Mutating a nanobody against Clostridium ferredoxin

The target is ferredoxin from Clostridium, or possibly one domain of it: MKSSIKVINLNNKKVISNIRSALANKNGIIACEIKATQGTIDVIYDEHYIKEEEILDTIENLGYSTI

The starting nanobody, numbered sequentially along its chain, is: QVQLVESGGGLVQAGGSLRLSCAASGFTFRIYNMAWYRQAPGKEREWVAAIIVRRGKTKYADSVKGRFTISRDNAKNTVYLQMNSLKPEDTAVYYCYVHTYDDYWGQGTQVTVSA

All structures and binding outcomes here come from computation, with nothing measured.

1. Is R55H+H99D predicted to improve on the starting design? No, it is a large step backward. In the baseline, CDR2's Arg55 forms salt bridges with the target's Glu53, Asp57 and Glu60 and rests against Leu56, while CDR3's His99 lies on the target's Tyr64. The mutant cannot be placed reliably. A shorter, mostly neutral histidine probably serves that acidic patch poorly, but either mutation could be responsible.

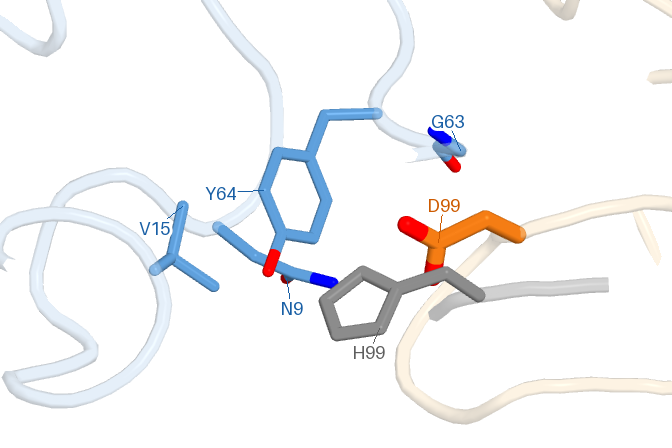
H99D near the target's Asn9, Val15 and Tyr64, with the old side chain gray, the new one orange and target residues blue. Dashes in these pictures mark polar contacts in a single prediction; the text counts only contacts that most of the models share.

2. How is predicted binding affected by Y32F? Positively, and this mutant becomes the baseline. In CDR1, Phe32 keeps the tyrosine's contact with the target's Ile8 but gives up its hydrogen bond to Asn9. The binder's His99 and the backbone of Tyr101 now bond to Asn9, so removing the hydroxyl may free that loop residue for other partners.

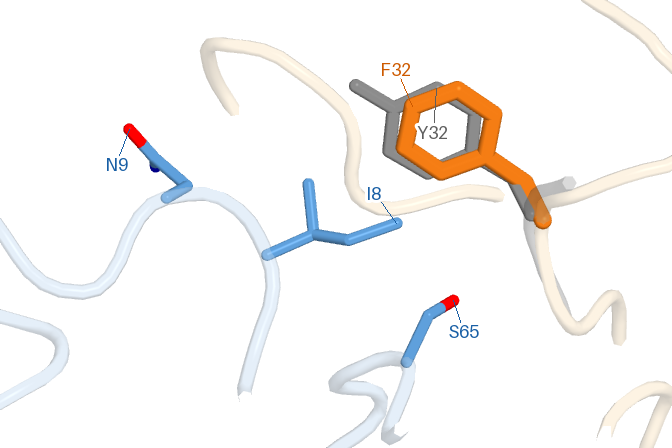
Y32F beside the target's Ile8, Asn9 and Ser65.

3. Is F32Y+H99L something I'd regret ordering? Probably; predicted binding gets much worse, and no dependable pose emerges. Restoring the binder's Tyr32 undoes the previous gain, while Leu99 cannot make the histidine's hydrogen bond to the target's Asn9. Since the starting design tolerates Tyr32, suspicion falls on the leucine.

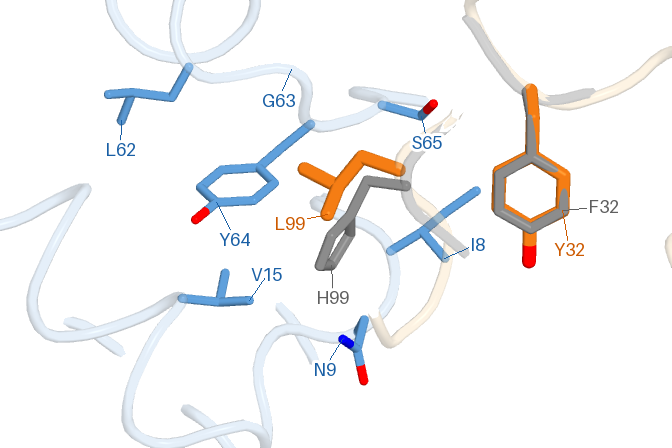
F32Y+H99L laid onto the baseline pose, near the target's Ile8, Asn9 and Tyr64.

4. Does Y101R damage the modelled interface? Yes, binding likely suffers. The backbone of CDR3's Tyr101 hydrogen-bonds to the target's Asn9, whereas Arg101 only grazes Asn9 and Asn12. The binder's His99 also loses its bond to Asn9, suggesting that in this baseline the mutation unsettles the loop.

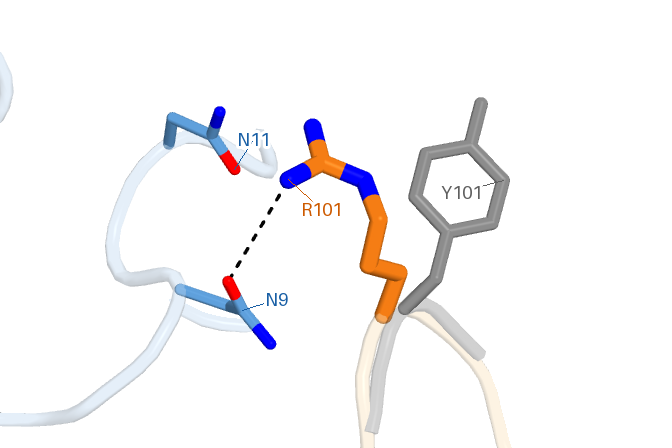
Y101R near the target's Asn9 and Asn11.

5. Would you expect D103E to loosen the binder's hold? Yes, it is predicted to loosen. CDR3's Asp103 forms a salt bridge with the target's Lys14, but the longer glutamate finds no lasting partner despite having the same charge. The binder's Thr100 also loses its backbone bond to the target's Asn9, and new packing by Tyr101 against Ile8 and Asn9 apparently fails to compensate.

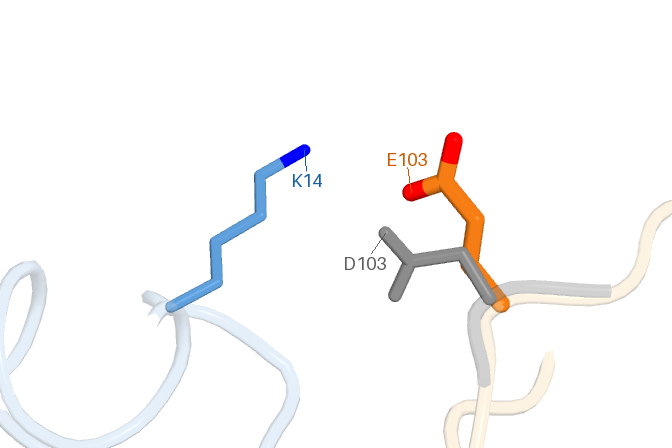
D103E and the target's Lys14.

6. Is K57G+K59Q predicted to beat the baseline? No, it falls far behind, without a trustworthy pose. In CDR2, Lys57 pairs with the target's Glu53 and Asp57, while Lys59 pairs with Asp57 and Glu60 and hydrogen-bonds to Asn61. Removing two positive charges from beside an acidic helix is a plausible cause, though the mutations' effects cannot be separated.

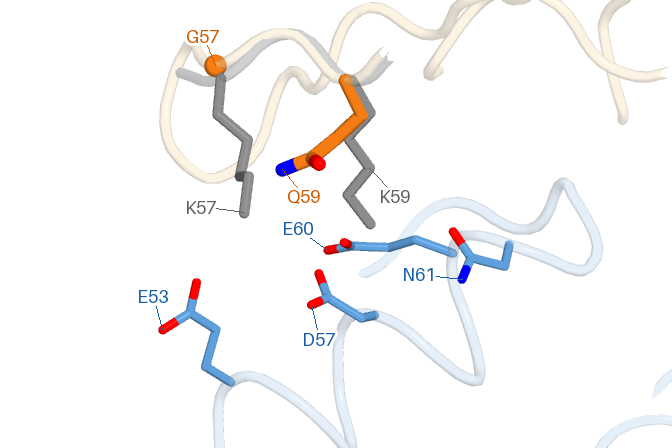
K57G+K59Q laid onto the baseline pose, facing the target's Glu53, Asp57, Glu60 and Asn61.

7. What does H99L alone do to predicted binding? It weakens it sharply, leaving the pose uncertain even with the binder's Phe32 in place. His99 offers both a ring to lie against the target's Tyr64 and a nitrogen to bond with Asn9. Leucine offers neither, and this mutation is enough to account for a drop like that of mutant 3.

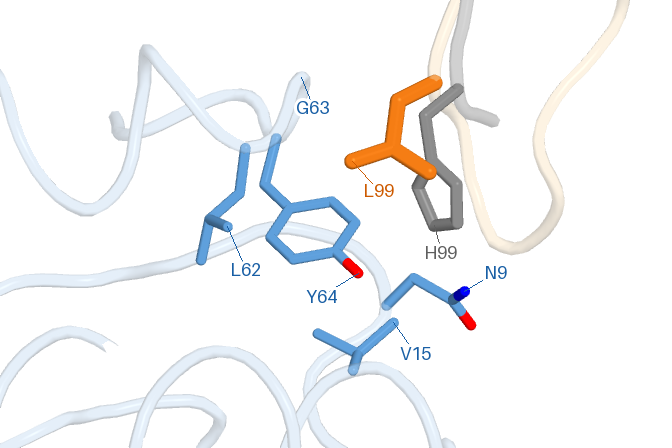
H99L laid onto the baseline pose, near the target's Asn9, Val15 and Tyr64.

8. Would I regret ordering H99A? Probably; binding is predicted to be far worse, with no convincing arrangement of the complex. A methyl group is unlikely to replace the binder histidine's contacts with the target's Asn9 and Tyr64. Alanine should cause little crowding, which suggests that the histidine itself contributes something.

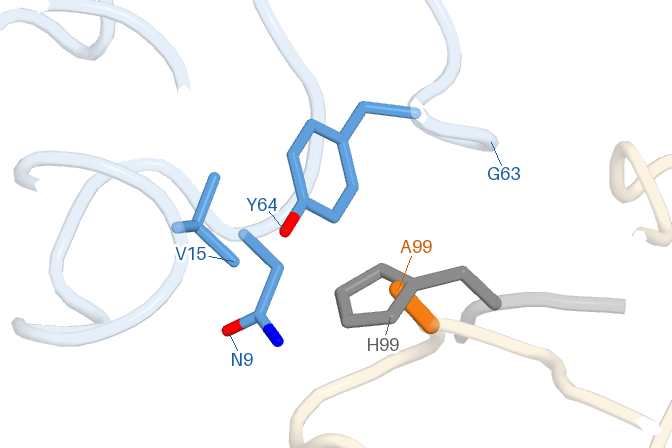
H99A near the target's Asn9, Val15 and Tyr64.

9. Does K59R harm the interface? Yes, predicted binding suffers, and the pose becomes unreliable. Arginine keeps the charge with which the binder's Lys59 engages the target's Asp57 and Glu60, so charge alone is evidently insufficient. Its larger head may fit poorly beside the target's Asn61.

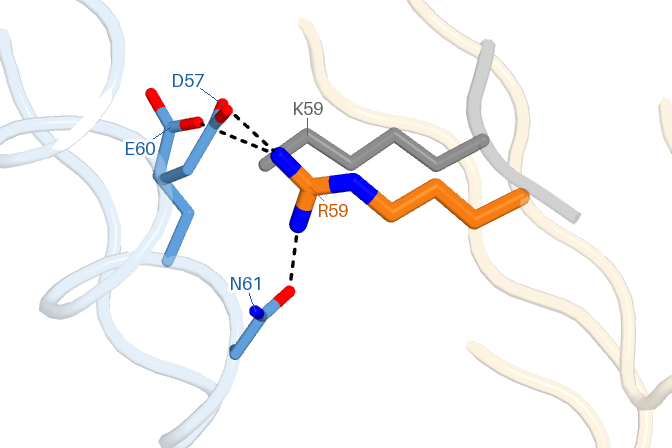
K59R facing the target's Asp57, Glu60 and Asn61.

10. Should H99R be expected to slacken the binder's grip? Yes, greatly, and the modelled mutant has no settled position. Arginine can donate hydrogen bonds, but it is long and charged. The space by the target's Asn9 and Tyr64 seems better suited to the compact ring of the binder's His99.

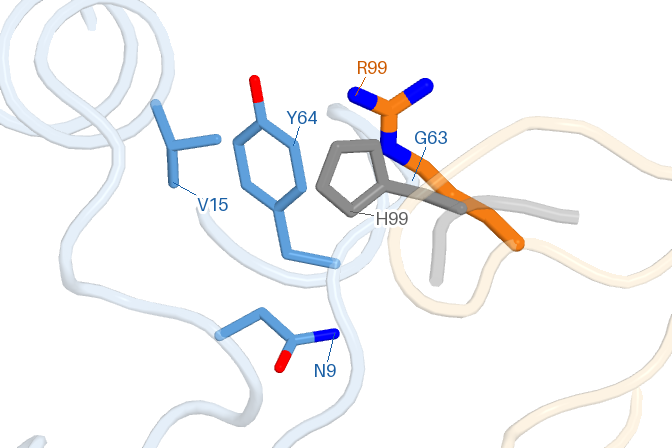
H99R beside the target's Asn9, Gly63 and Tyr64.

11. Would you let me know whether R55Y is a predicted improvement? No, it is a major setback, and its contacts cannot be read with confidence. In the baseline, the binder's Arg55 leans on the target's Leu56 and forms salt bridges with Asp57 and Glu60. Tyrosine could supply packing but no positive charge, which probably matters against this helix.

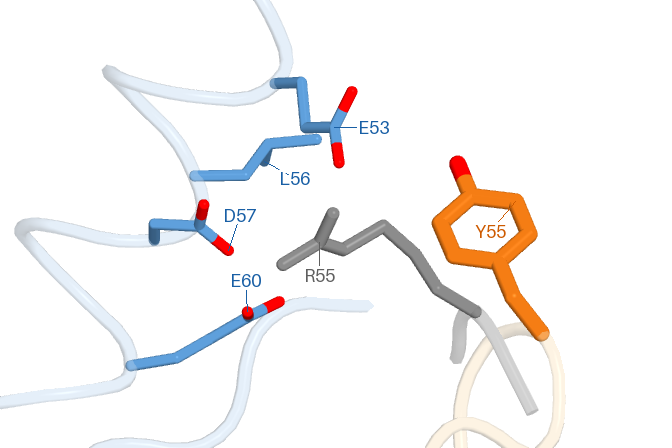
R55Y laid onto the baseline pose, by the target's Glu53, Leu56, Asp57 and Glu60.

12. How does computed binding respond to R54V+H99I? Very negatively, with no reliable pose. CDR2's Arg54 stretches across the target's Leu56, Thr66 and Ile67, a span valine is unlikely to cover. Isoleucine also removes the binder's His99 ring from beside the target's Asn9 and Tyr64. Other replacements of His99 are costly on their own, so the valine's share is unknown.

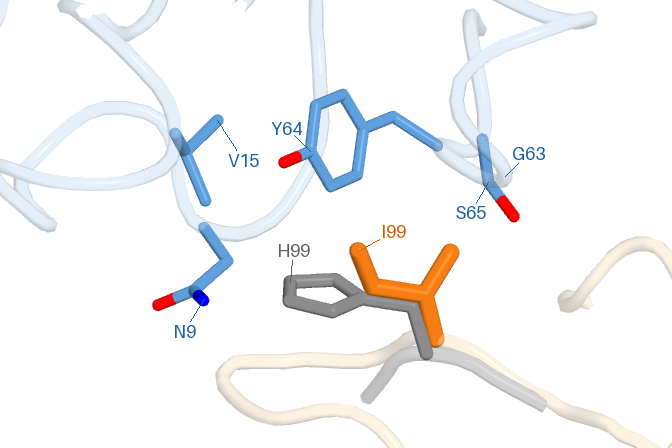
H99I, from R54V+H99I, laid onto the baseline pose near the target's Asn9, Val15 and Tyr64.

13. Is F32I+Y97G an order I'd come to regret? Probably; predicted binding falls steeply, and the complex is poorly defined. The binder's Phe32 sits against the target's Ile8, while CDR3's Tyr97 only brushes the target's Leu62 and Gly63. Isoleucine changes the shape offered to Ile8, and glycine may make the base of CDR3 too flexible. Neither can be singled out.

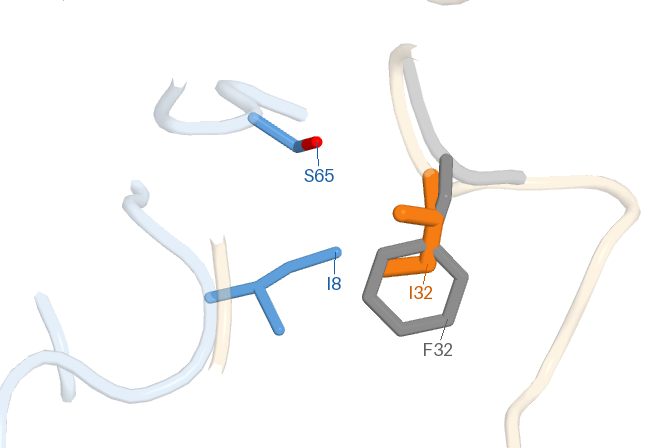
F32I, from F32I+Y97G, near the target's Ile8 and Ser65.

14. Could you tell me whether K59N damages the interface? No, it likely benefits binding a great deal, and this mutant is the new baseline. The binder's Asn59 gives up the lysine's salt bridges, but hydrogen-bonds to the target's Asp57 and Asn61 and packs against Asn61. The binder's Asn33 gains a bond to the target's Glu60 and contact with Tyr64, and framework Tyr37 bonds to the backbone of the target's Leu62. The short amide may allow a snugger fit against the helix. That apparently outweighs the loss of Arg54's packing on the target's Thr66 and of the bonds from His99 and Tyr101 to the target's Asn9.

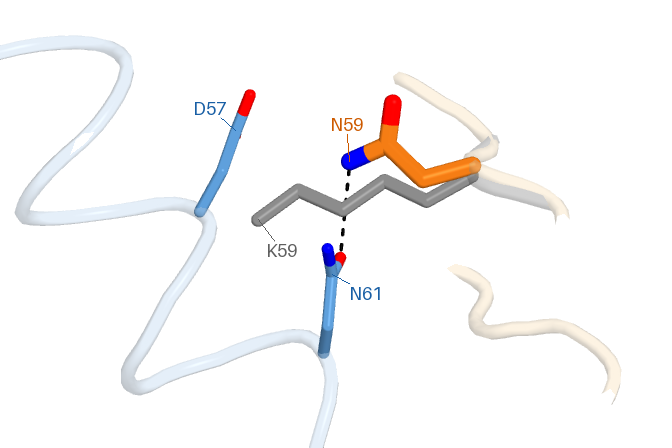
K59N by the target's Asp57 and Asn61, with the old binder laid onto the new pose.

15. Would you expect I31Y+K57R to loosen the hold? Yes, the predicted hold is weaker. CDR1's residue 31 hardly reaches the target's Ser65 as either isoleucine or tyrosine. The binder's Arg57 keeps the lysine's salt bridges to the target's Glu53 and Asp57 and adds packing, but Asn59 loses its bond to Asp57. The arginine may crowd its neighbor, although the tyrosine cannot be ruled out.

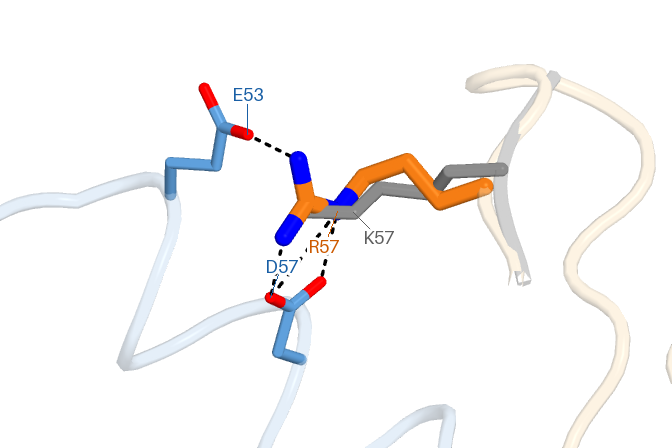
K57R, from I31Y+K57R, facing the target's Glu53 and Asp57.

16. Is Y101R+D103E predicted to improve on the baseline? Yes, it is an improvement, and both mutations are carried forward. The binder's Arg101, like the tyrosine, only skims the target's Asn9 and Asn11. Asp103 has just faint contacts in the Asn59 baseline, whereas Glu103 packs against the target's Val15. The binder's His99 gains packing on the target's Asn9, and Arg55 bonds to the backbone of the target's Leu56. Each mutation hurt the prediction alone earlier, but the bonds they disrupted at these positions are already gone. The gain could reflect that changed setting or their pairing.

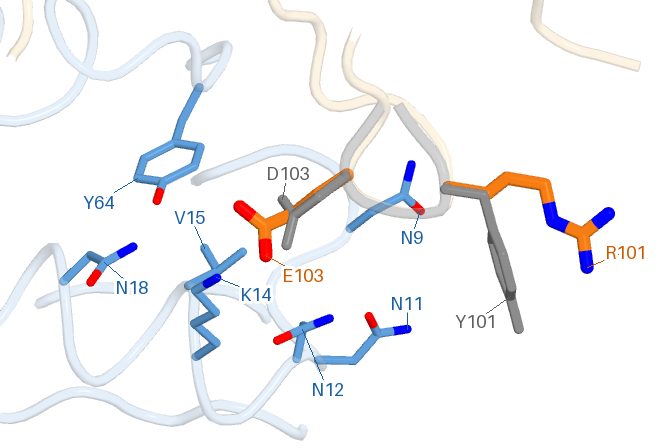
Y101R+D103E near the target's Asn9, Asn11, Lys14 and Val15.

17. How is predicted binding affected by Y97E? Negatively, by a wide margin, and no credible pose remains. The binder's Tyr97 now lies against the target's Gly63 and Tyr64. Glutamate removes that broad ring and probably puts a negative charge near backbone carbonyls, with little to offset it.

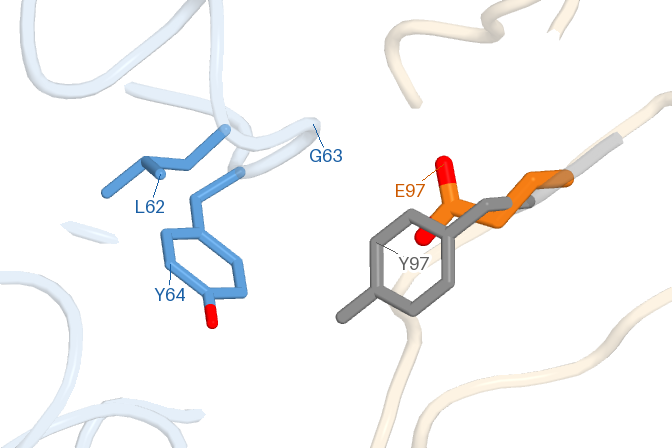
Y97E beside the target's Leu62, Gly63 and Tyr64.

18. Might I regret ordering Y97K+E103D? Probably; predicted binding gets worse, so the baseline stays. The binder's Lys97 hydrogen-bonds to the target's Leu62 backbone and Tyr64 and packs on Tyr64, but loses the contact with Gly63. The binder's Asp103 leaves the target's Val15 to bond and pack with Tyr64, and His99 no longer rests on the target's Asn9. The new hydrogen bonds seem not to repay the lost packing, though either mutation may carry the cost.

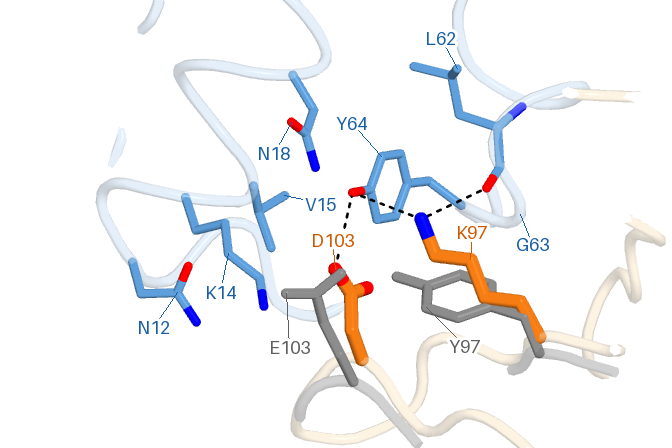
Y97K+E103D near the target's Val15, Leu62, Gly63 and Tyr64.

The best design overall is mutant 16, carrying Y32F+K59N+Y101R+D103E, with a confidently modelled interface and far better predicted binding than the start: QVQLVESGGGLVQAGGSLRLSCAASGFTFRIFNMAWYRQAPGKEREWVAAIIVRRGKTNYADSVKGRFTISRDNAKNTVYLQMNSLKPEDTAVYYCYVHTRDEYWGQGTQVTVSA

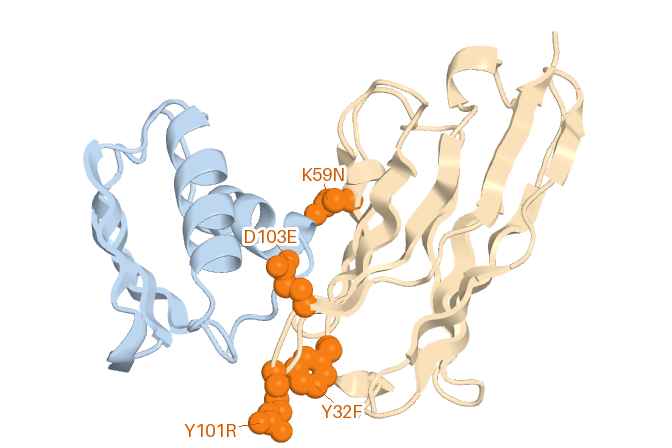
The final complex, with the target pale blue, the binder pale orange and side chains that differ from the start shown as orange spheres.

Against the target's acidic helix of Glu53, Asp57 and Glu60, the predictions favor positive charge from the binder's Arg55 and Lys57, though Lys57 is only ever changed alongside another residue. At binder position 59 they favor a short, neutral asparagine that bonds to the target's Asp57 and Asn61, over lysine or arginine. The binder's Asn33, Tyr37, Trp47 and Arg54 add contacts along the target's stretch from Glu60 to Ile67.

Against the target's loops, the predictions favor rings on the binder: Phe32 on Ile8, Tyr97 on Gly63 and Tyr64, and especially His99 among Asn9, Val15 and Tyr64. Arg101 and Glu103 are favored as a pair alongside Asn59, but neither is favored alone in the Lys59 design. The changes to avoid are replacing the binder's His99, removing the charge at 55, enlarging 59 and putting an acid at 97.